# Refining an antibody Fv against a cyclophilin-like domain-containing protein

Target, a cyclophilin-like domain-containing protein from an unclassified Tessaracoccus: MTLRFLTAFALTAVAATVSACSTAGGSEMTLDLSLNTTPAMVAQLPDTLSFSDRMGTAQVAQLPDALNVAGDPMTNYEPGDVGYSPVERSLVVFLTAGAGEAAADLVKVGRVDSGLGDLSNCVLDCEVALVSTVTPTVS

Starting Fv, numbered sequentially along each chain: VH: EVQLVESGGGLVQPGGSLRLSCAASGFTFSDHSMSWVRQAPGKGLEWVATIYGNKGVTYYLDSVKGRFTISRDSSKNTLYLQMNSLRAEDTAVYYCAPSANSPEDYWGQGTLVTVSS VL: DIQMTQSPSSLSASVGDRVTITCKASQNTDNPPAWYQQKPGKAPKTLIYLLGLLQTGVPSRFSGSGSGTDFTLTISSLQPEDFATYFCLQDYGESSTFGQGTKVEIK

Here is the predicted structure of the unmutated complex.
Amino acid sequence: MTLRFLTAFALTAVAATVSACSTAGGSEMTLDLSLNTTPAMVAQLPDTLSFSDRMGTAQVAQLPDALNVAGDPMTNYEPGDVGYSPVERSLVVFLTAGAGEAAADLVKVGRVDSGLGDLSNCVLDCEVALVSTVTPTVS
Amino acid sequence: EVQLVESGGGLVQPGGSLRLSCAASGFTFSDHSMSWVRQAPGKGLEWVATIYGNKGVTYYLDSVKGRFTISRDSSKNTLYLQMNSLRAEDTAVYYCAPSANSPEDYWGQGTLVTVSS
Amino acid sequence: DIQMTQSPSSLSASVGDRVTITCKASQNTDNPPAWYQQKPGKAPKTLIYLLGLLQTGVPSRFSGSGSGTDFTLTISSLQPEDFATYFCLQDYGESSTFGQGTKVEIK
């Protein structure tokens, strides 16, 4: 699967104009998804995720299948934190620090180990390859 | 329209083997986790095996581990269950379906496996 | 393995009744089970998939609740098409376990 990655944005309108970027070589990301997860959950992640911006606060990628994640709701977040939204069936990667409603429906599942910077320029449907994903050590 | 069609069931002696197939149309397996679920005549449902997502990680009911193998061929959009060393207690209708974590709700009609001497 | 104990095994009810079906897990899982409906001679149908999410096209009279080890499927006002057998399924990631089933019959 060819990973495509945004190399340029041209935003000319507030809400109606979206620029998709095409890349060669693609964007890659590594995740540590060891919080509130199992190896089986992480194994069902696709090889690529399609991220879109949420209000400049986070990057959101919907999953094809739900993760069976349980845990206390997030109360705050920092850049690189990864949450899971059951309602949206989505991974949420935070770009900023904050507290309150942006995290209200999320369970923290981990952090980005590398590749966060490439996500900060994404607007819509940015495909990112998951090169390496750290899972909880359970046997 | 989405359809899942199971096939390959039949009568087999204990210790024998069968391979079940589940052919999909209008539905692409590679995006989703898929399961085999069985139901003995007059009994409830029993989960048998799951193959997760495009990574192909598999899990099995303890009583079938080492005897059954779930697999898929994405080019044929077909899920398989290879059943070896069959026992009388494996007698059931076998269904394929997306796993419980999928938002998709498509089940096949089932295929009957009867293990009897 | 984790066991799912579903109760009652059967019940009789009238159209309009509130019906509750309980599943107990042998271990604390915190995750809500999925719920399925099966009519005689037919494949099962998903009512509620993981984390309490109602499947598309399923009427809002169906709801799931519970936590820890105790989970409930509720039908708030039983309809004629709801007479069927109901199963819970707990997904533990590396395995899944169905309850034994509850047959809902017309009174």
């Amino acid at each position: 699967m060819t990973l495509r990655f945004l190399t340029a944005f041209a935003l000319t309108a507030v809400a109606a104009t979206v620029s998709a970027c095409s890349t060669a070589g693609g964007s890659e990301m590594t995740l540590d998804l060891s919080l509130n997860t199992t190896p089986a959950m992480v194994a069902q992640l696709p090889d690529t995720l399609s991220f879109s911006d949420r209000m400049g606060t986070a990057q959101v990628a919907q999953l094809p299948d739900a993760l069976n994640v349980a845990g206390d709701p997030m109360t705050n977040y920092e850049p690189g934190d990864v949450g899971y939204s059951p309602v949206e069936r989505s991974l949420v990667v935070f770009l900023t620090a904050g507290a309150g409603e942006a995290a209200a429906d999320l369970v923290k599942v981990g952090r980005v180990d590398s590749g966060l910077g490439d996500l900060s320029n994404c607007v819509l449907d940015c495909e990112v390859a998951l090169v390496s994903t750290v899972t909880p050590t359970v046997s | 329209e989405v359809q899942l069609v199971e096939s390959g069931g039949g009568l087999v002696q204990p210790g024998g083997s069968l391979r079940l197939s589940c052919a999909a149309s209008g539905f692409t397996f590679s995006d989703h986790s898929m399961s085999w679920v069985r139901q003995a005549p007059g009994k409830g449902l029993e989960w048998v095996a799951t193959i997760y997502g495009n990574k192909g990680v598999t899990y099995y009911l303890d009583s079938v581990k080492g005897r059954f193998t779930i697999s898929r061929d994405s080019s044929k959009n077909t899920l398989y269950l290879q059943m070896n060393s069959l026992r009388a207690e494996d007698t059931a209708v076998y269904y394929c379906a997306p796993s419980a974590n999928s938002p998709e709700d498509y089940w096949g009609q089932g295929t009957l496996v009867t293990v009897s001497s | 393995d984790i066991q799912m104990t579903q109760s009652p095994s059967s019940l009789s009810a009238s159209v309009g009744d509130r019906v509750t079906i309980t599943c107990k897990a042998s271990q604390n899982t915190d995750n809500p089970p999925a719920w399925y409906q099966q009519k005689p001679g037919k494949a099962p149908k998903t009512l509620i998939y993981l984390l309490g999410l109602l499947q598309t096209g399923v009427p809002s009279r169906f709801s799931g609740s519970g936590s820890g080890t105790d989970f409930t499927l509720t039908i708030s006002s039983l309809q004629p098409e709801d007479f069927a057998t109901y199963f819970c399924l707990q997904d533990y990631g590396e395995s899944s376990t169905f309850g034994q089933g509850t047959k809902v019959e017309i009174k």

All structures and outcomes here came from computed predictions, not from measurements.

## 1. Heavy-chain N54F

On a quick computed pass, heavy-chain N54F seemed binding-neutral. In CDR-H2, the asparagine had rested against target P46, and the larger phenylalanine also reached target L45 and P64. The added nonpolar contact brought no evident gain, so the starting design remained the parent, the best design so far.

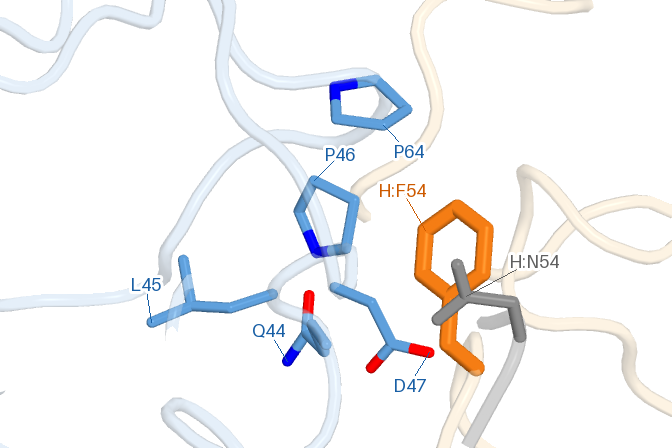
Heavy-chain N54F near target L45, P46 and P64, with the old side chain gray, the new one orange and target residues blue. Each close-up shows one of several predicted models, with close polar atoms joined by dashes; the text follows the consensus of the predictions, so the two can differ.

## 2. Heavy-chain N101S

With heavy-chain N101S, the complex was predicted to form far less readily. The CDR-H3 asparagine had hydrogen-bonded to target Q44, while its backbone bonded to that of target A66. Serine may have been too short to support this arrangement, but the candidate could not be placed reliably enough to tell. The parent kept N101.

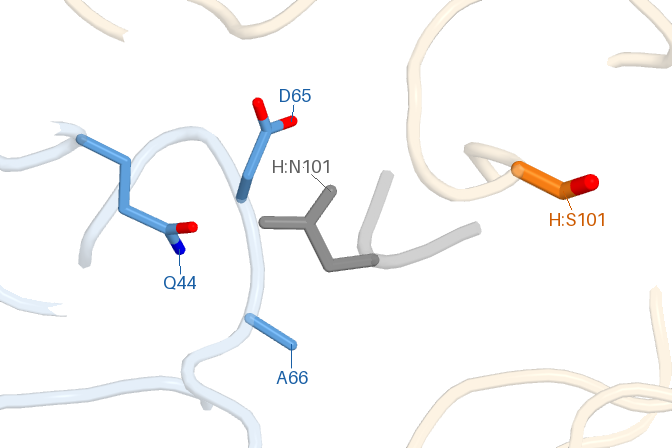
Heavy-chain N101S, laid onto the parent's pose, beside target Q44, D65 and A66.

## 3. Light-chain L51D

The predicted binding outlook for light-chain L51D was neutral. The CDR-L2 leucine had lain against target P86, which aspartate only grazed. That hydrophobic contact therefore seemed to contribute little, and the change was set aside.

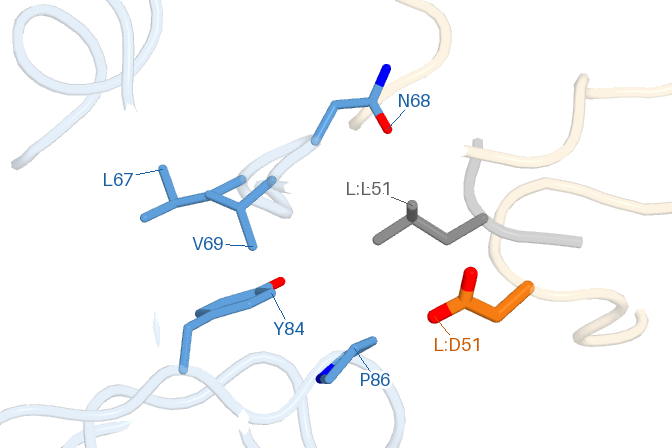
Light-chain L51D with target N68, V69 and P86.

## 4. Heavy-chain N54S

At first look, heavy-chain N54S left modelled binding about the same. Serine traded the contact with target P46 for a hydrogen bond to target D47. Since asparagine, phenylalanine and serine fared alike, this CDR-H2 position appeared tolerant of both size and polarity. The parent stood.

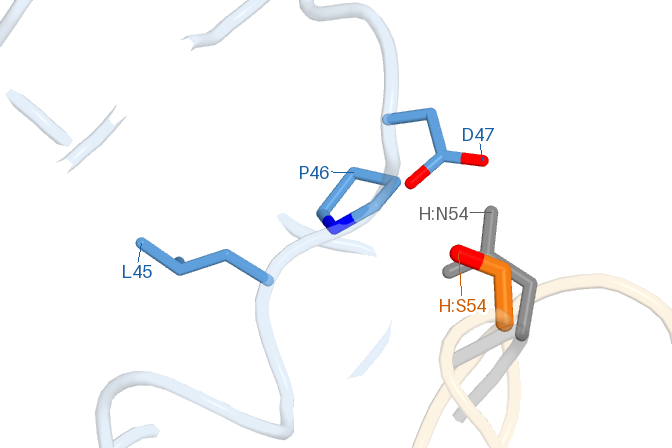
Heavy-chain N54S beside target L45, P46 and D47.

## 5. Light-chain D30Y

After light-chain D30Y, the complex was expected to form about as readily as before. In CDR-L1, tyrosine settled against target A70, which aspartate had only brushed. Neighbouring light-chain N31 moved its hydrogen bond from the backbone of target N68 to that of V69. The rearrangement offered no clear advantage and was not kept.

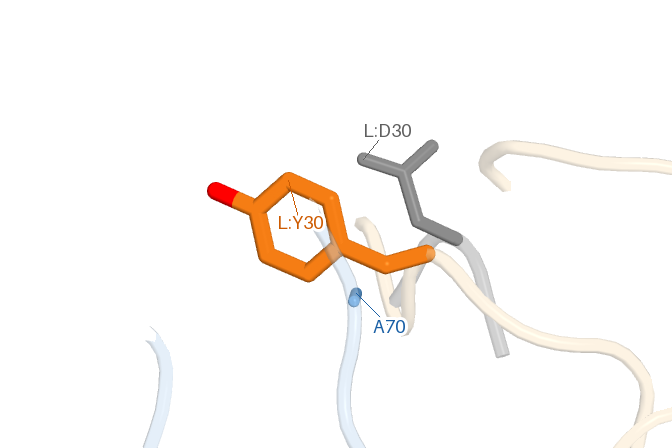
Light-chain D30Y next to target A70.

## 6. Heavy-chain S33D

For heavy-chain S33D, the computed binding outlook was negative. The CDR-H1 serine had hydrogen-bonded to target D65 through both backbone and side chain. Aspartate preserved the backbone bond but put a negative charge beside the acidic D65, making repulsion the likely cost. The change was dropped.

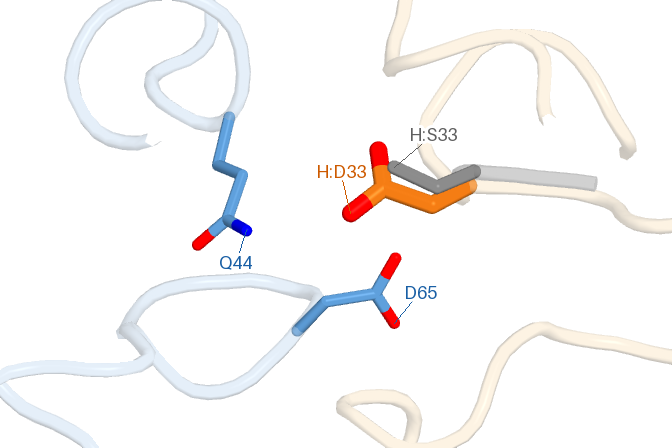
Heavy-chain S33D with target Q44 and D65.

## 7. Heavy-chain K55F

A quick pass on heavy-chain K55F predicted much weaker binding. The CDR-H2 lysine had formed a salt bridge with target D47, bonded to the backbone of target L45 and leaned on target A43. A phenylalanine side chain can supply neither polar interaction, which may be why no dependable pose emerged. The parent kept K55.

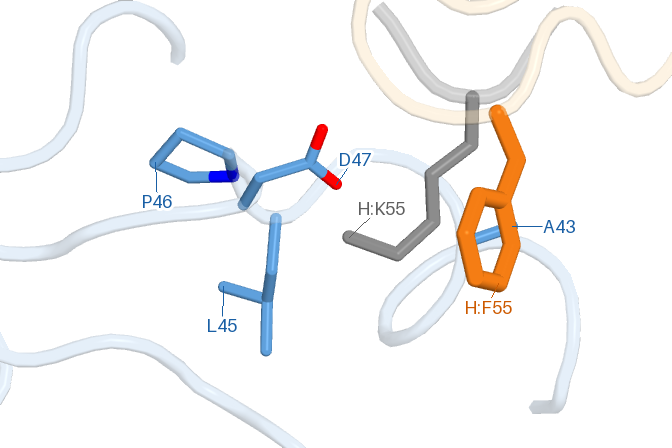
Heavy-chain K55F, laid onto the parent's pose, near target A43, L45 and D47.

## 8. Heavy-chain S33G

With heavy-chain S33G, the complex was predicted to form more readily. Glycine kept the backbone hydrogen bond to target D65 but gave up the side-chain one, and heavy-chain Y52 lost contact with target A40. These losses did not explain the gain. Perhaps removing the side chain let CDR-H1 sit more comfortably against D65 than serine or aspartate allowed. This candidate became the parent.

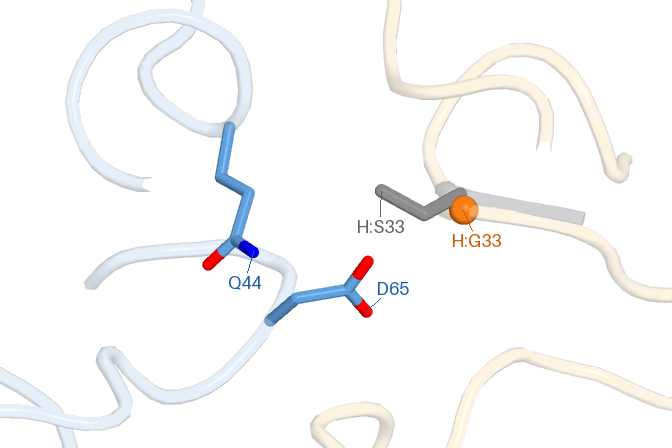
Heavy-chain S33G with target Q44 and D65.

## 9. Light-chain N31A

The modelled binding outlook for light-chain N31A was neutral. The CDR-L1 asparagine had rested against target N68 and hydrogen-bonded to it, whereas alanine merely skimmed target N68 and A70. A hydrogen bond visible in a model could apparently be dispensable. The parent stayed as it was.

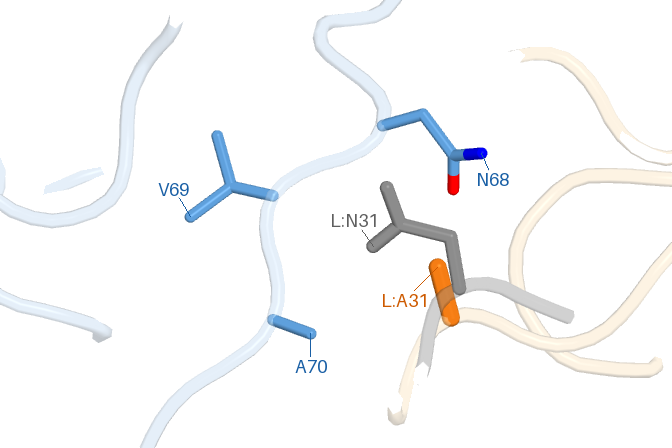
Light-chain N31A beside target N68, V69 and A70.

## 10. Light-chain G93T

On a quick reading of the prediction, light-chain G93T seemed binding-neutral. The CDR-L3 glycine had made only glancing contact with target A40 and M41, and threonine found no lasting partner. The position probably lay at the rim of the interface, and the change was not carried forward.

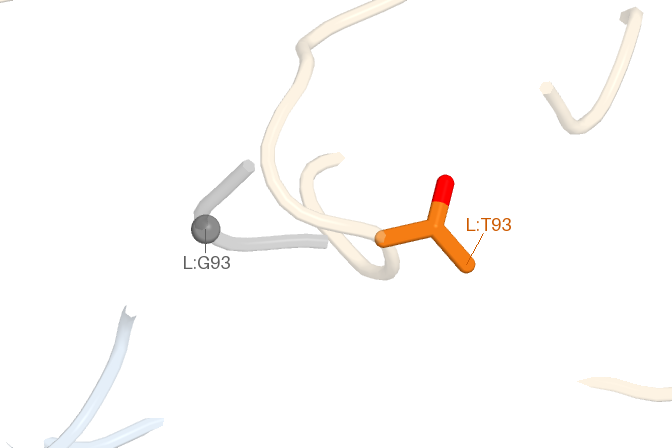
Light-chain G93T, with the parent laid onto the candidate's pose and no target residue near enough to draw.

## 11. Light-chain L51Q

After light-chain L51Q, the complex was expected to form more readily. Glutamine retained leucine's contact with target P86 and added hydrogen bonds to target N68 and the backbone of V69. Its reach and ability to donate hydrogen bonds plausibly supplied what the shorter aspartate had not. The change joined heavy-chain S33G in the new parent.

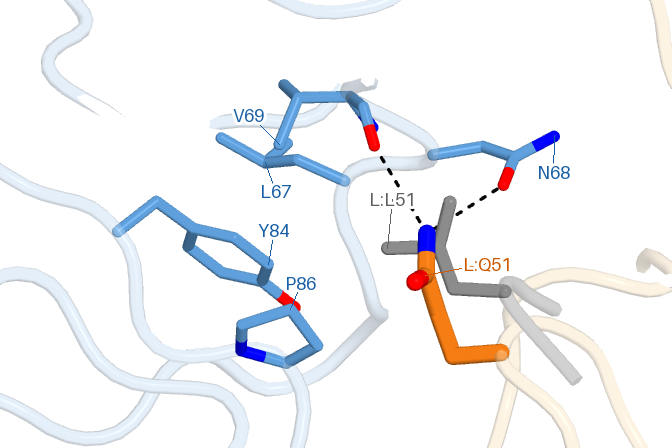
Light-chain L51Q with target N68, V69 and P86.

## 12. Light-chain Y49M

For light-chain Y49M, the predicted binding outlook was positive. This framework tyrosine had scarcely reached target R89, and methionine made no persistent target contact. Light-chain N31 also stopped resting against target N68. The contacts left the improvement unexplained, though an indirect effect on adjoining CDR-L2 was possible. This candidate became the parent.

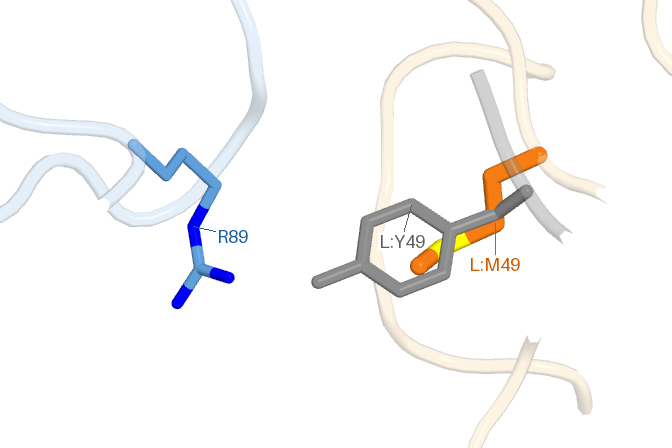
Light-chain Y49M near target R89.

## 13. Heavy-chain Y52Q

At first look, heavy-chain Y52Q seemed to hurt predicted binding badly. The CDR-H2 tyrosine had lain against A43 and Q44 on a target helix. With glutamine, the Fv took a different pose, in which the new residue hydrogen-bonded to target D53. The ring had probably helped to hold the original orientation, and the parent kept it.

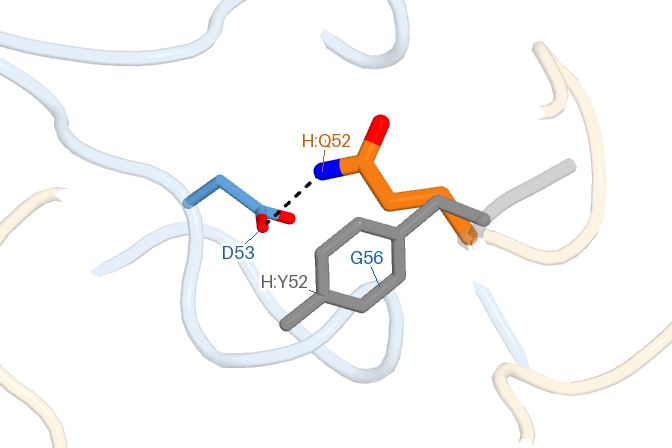
Heavy-chain Y52Q near target D53 and G56, with the parent laid onto the candidate's pose.

## 14. Heavy-chain Y52R

With heavy-chain Y52R, the complex was predicted to form far less readily. The pose shifted again: instead of meeting target A43 and Q44, arginine formed a salt bridge with target D53, touched V123 and bonded to the backbone of C122. Attractive contacts in another pose apparently could not replace tyrosine's fit against the helix. The change was discarded.

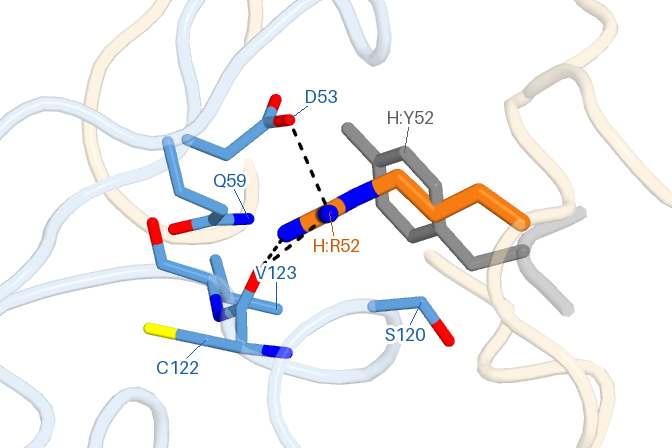
Heavy-chain Y52R near target D53, C122 and V123, with the parent laid onto the candidate's pose.

## The resulting design

The best design carried heavy-chain S33G and light-chain Y49M+L51Q. It was predicted to bind far better than the start, with a confidently modelled interface.

Final sequence: VH: EVQLVESGGGLVQPGGSLRLSCAASGFTFSDHGMSWVRQAPGKGLEWVATIYGNKGVTYYLDSVKGRFTISRDSSKNTLYLQMNSLRAEDTAVYYCAPSANSPEDYWGQGTLVTVSS VL: DIQMTQSPSSLSASVGDRVTITCKASQNTDNPPAWYQQKPGKAPKTLIMLQGLLQTGVPSRFSGSGSGTDFTLTISSLQPEDFATYFCLQDYGESSTFGQGTKVEIK

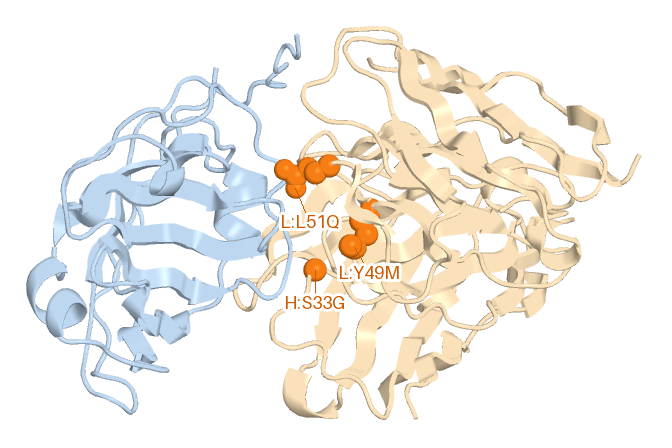
The whole final complex, with the target pale blue, the binder pale orange, and heavy-chain S33G and light-chain Y49M+L51Q as orange spheres.

## What this target wanted from a binder

The predictions favored keeping three heavy-chain residues: aromatic Y52 against target A43 and Q44, positively charged K55 opposite target D47, and the amide of N101 beside target Q44 and A66. Target D65 was held by hydrogen bonds from heavy-chain H32, S102 and the backbone of position 33, where glycine did best of the residues tried.

On the light chain, they favored glutamine at 51, which in the final model bonded to the backbone of target L67 and V69 while lying against N68 and P86. They also preferred methionine to tyrosine at 49, for unclear reasons. The changes tried at heavy-chain 54 and light-chain 30, 31 and 93 mattered little, even when they added contact.

The changes they disfavored were all on the heavy chain: an acid at 33 beside target D65, a nonpolar ring in place of K55, a shorter serine in place of N101, and flexible polar or charged side chains in place of Y52.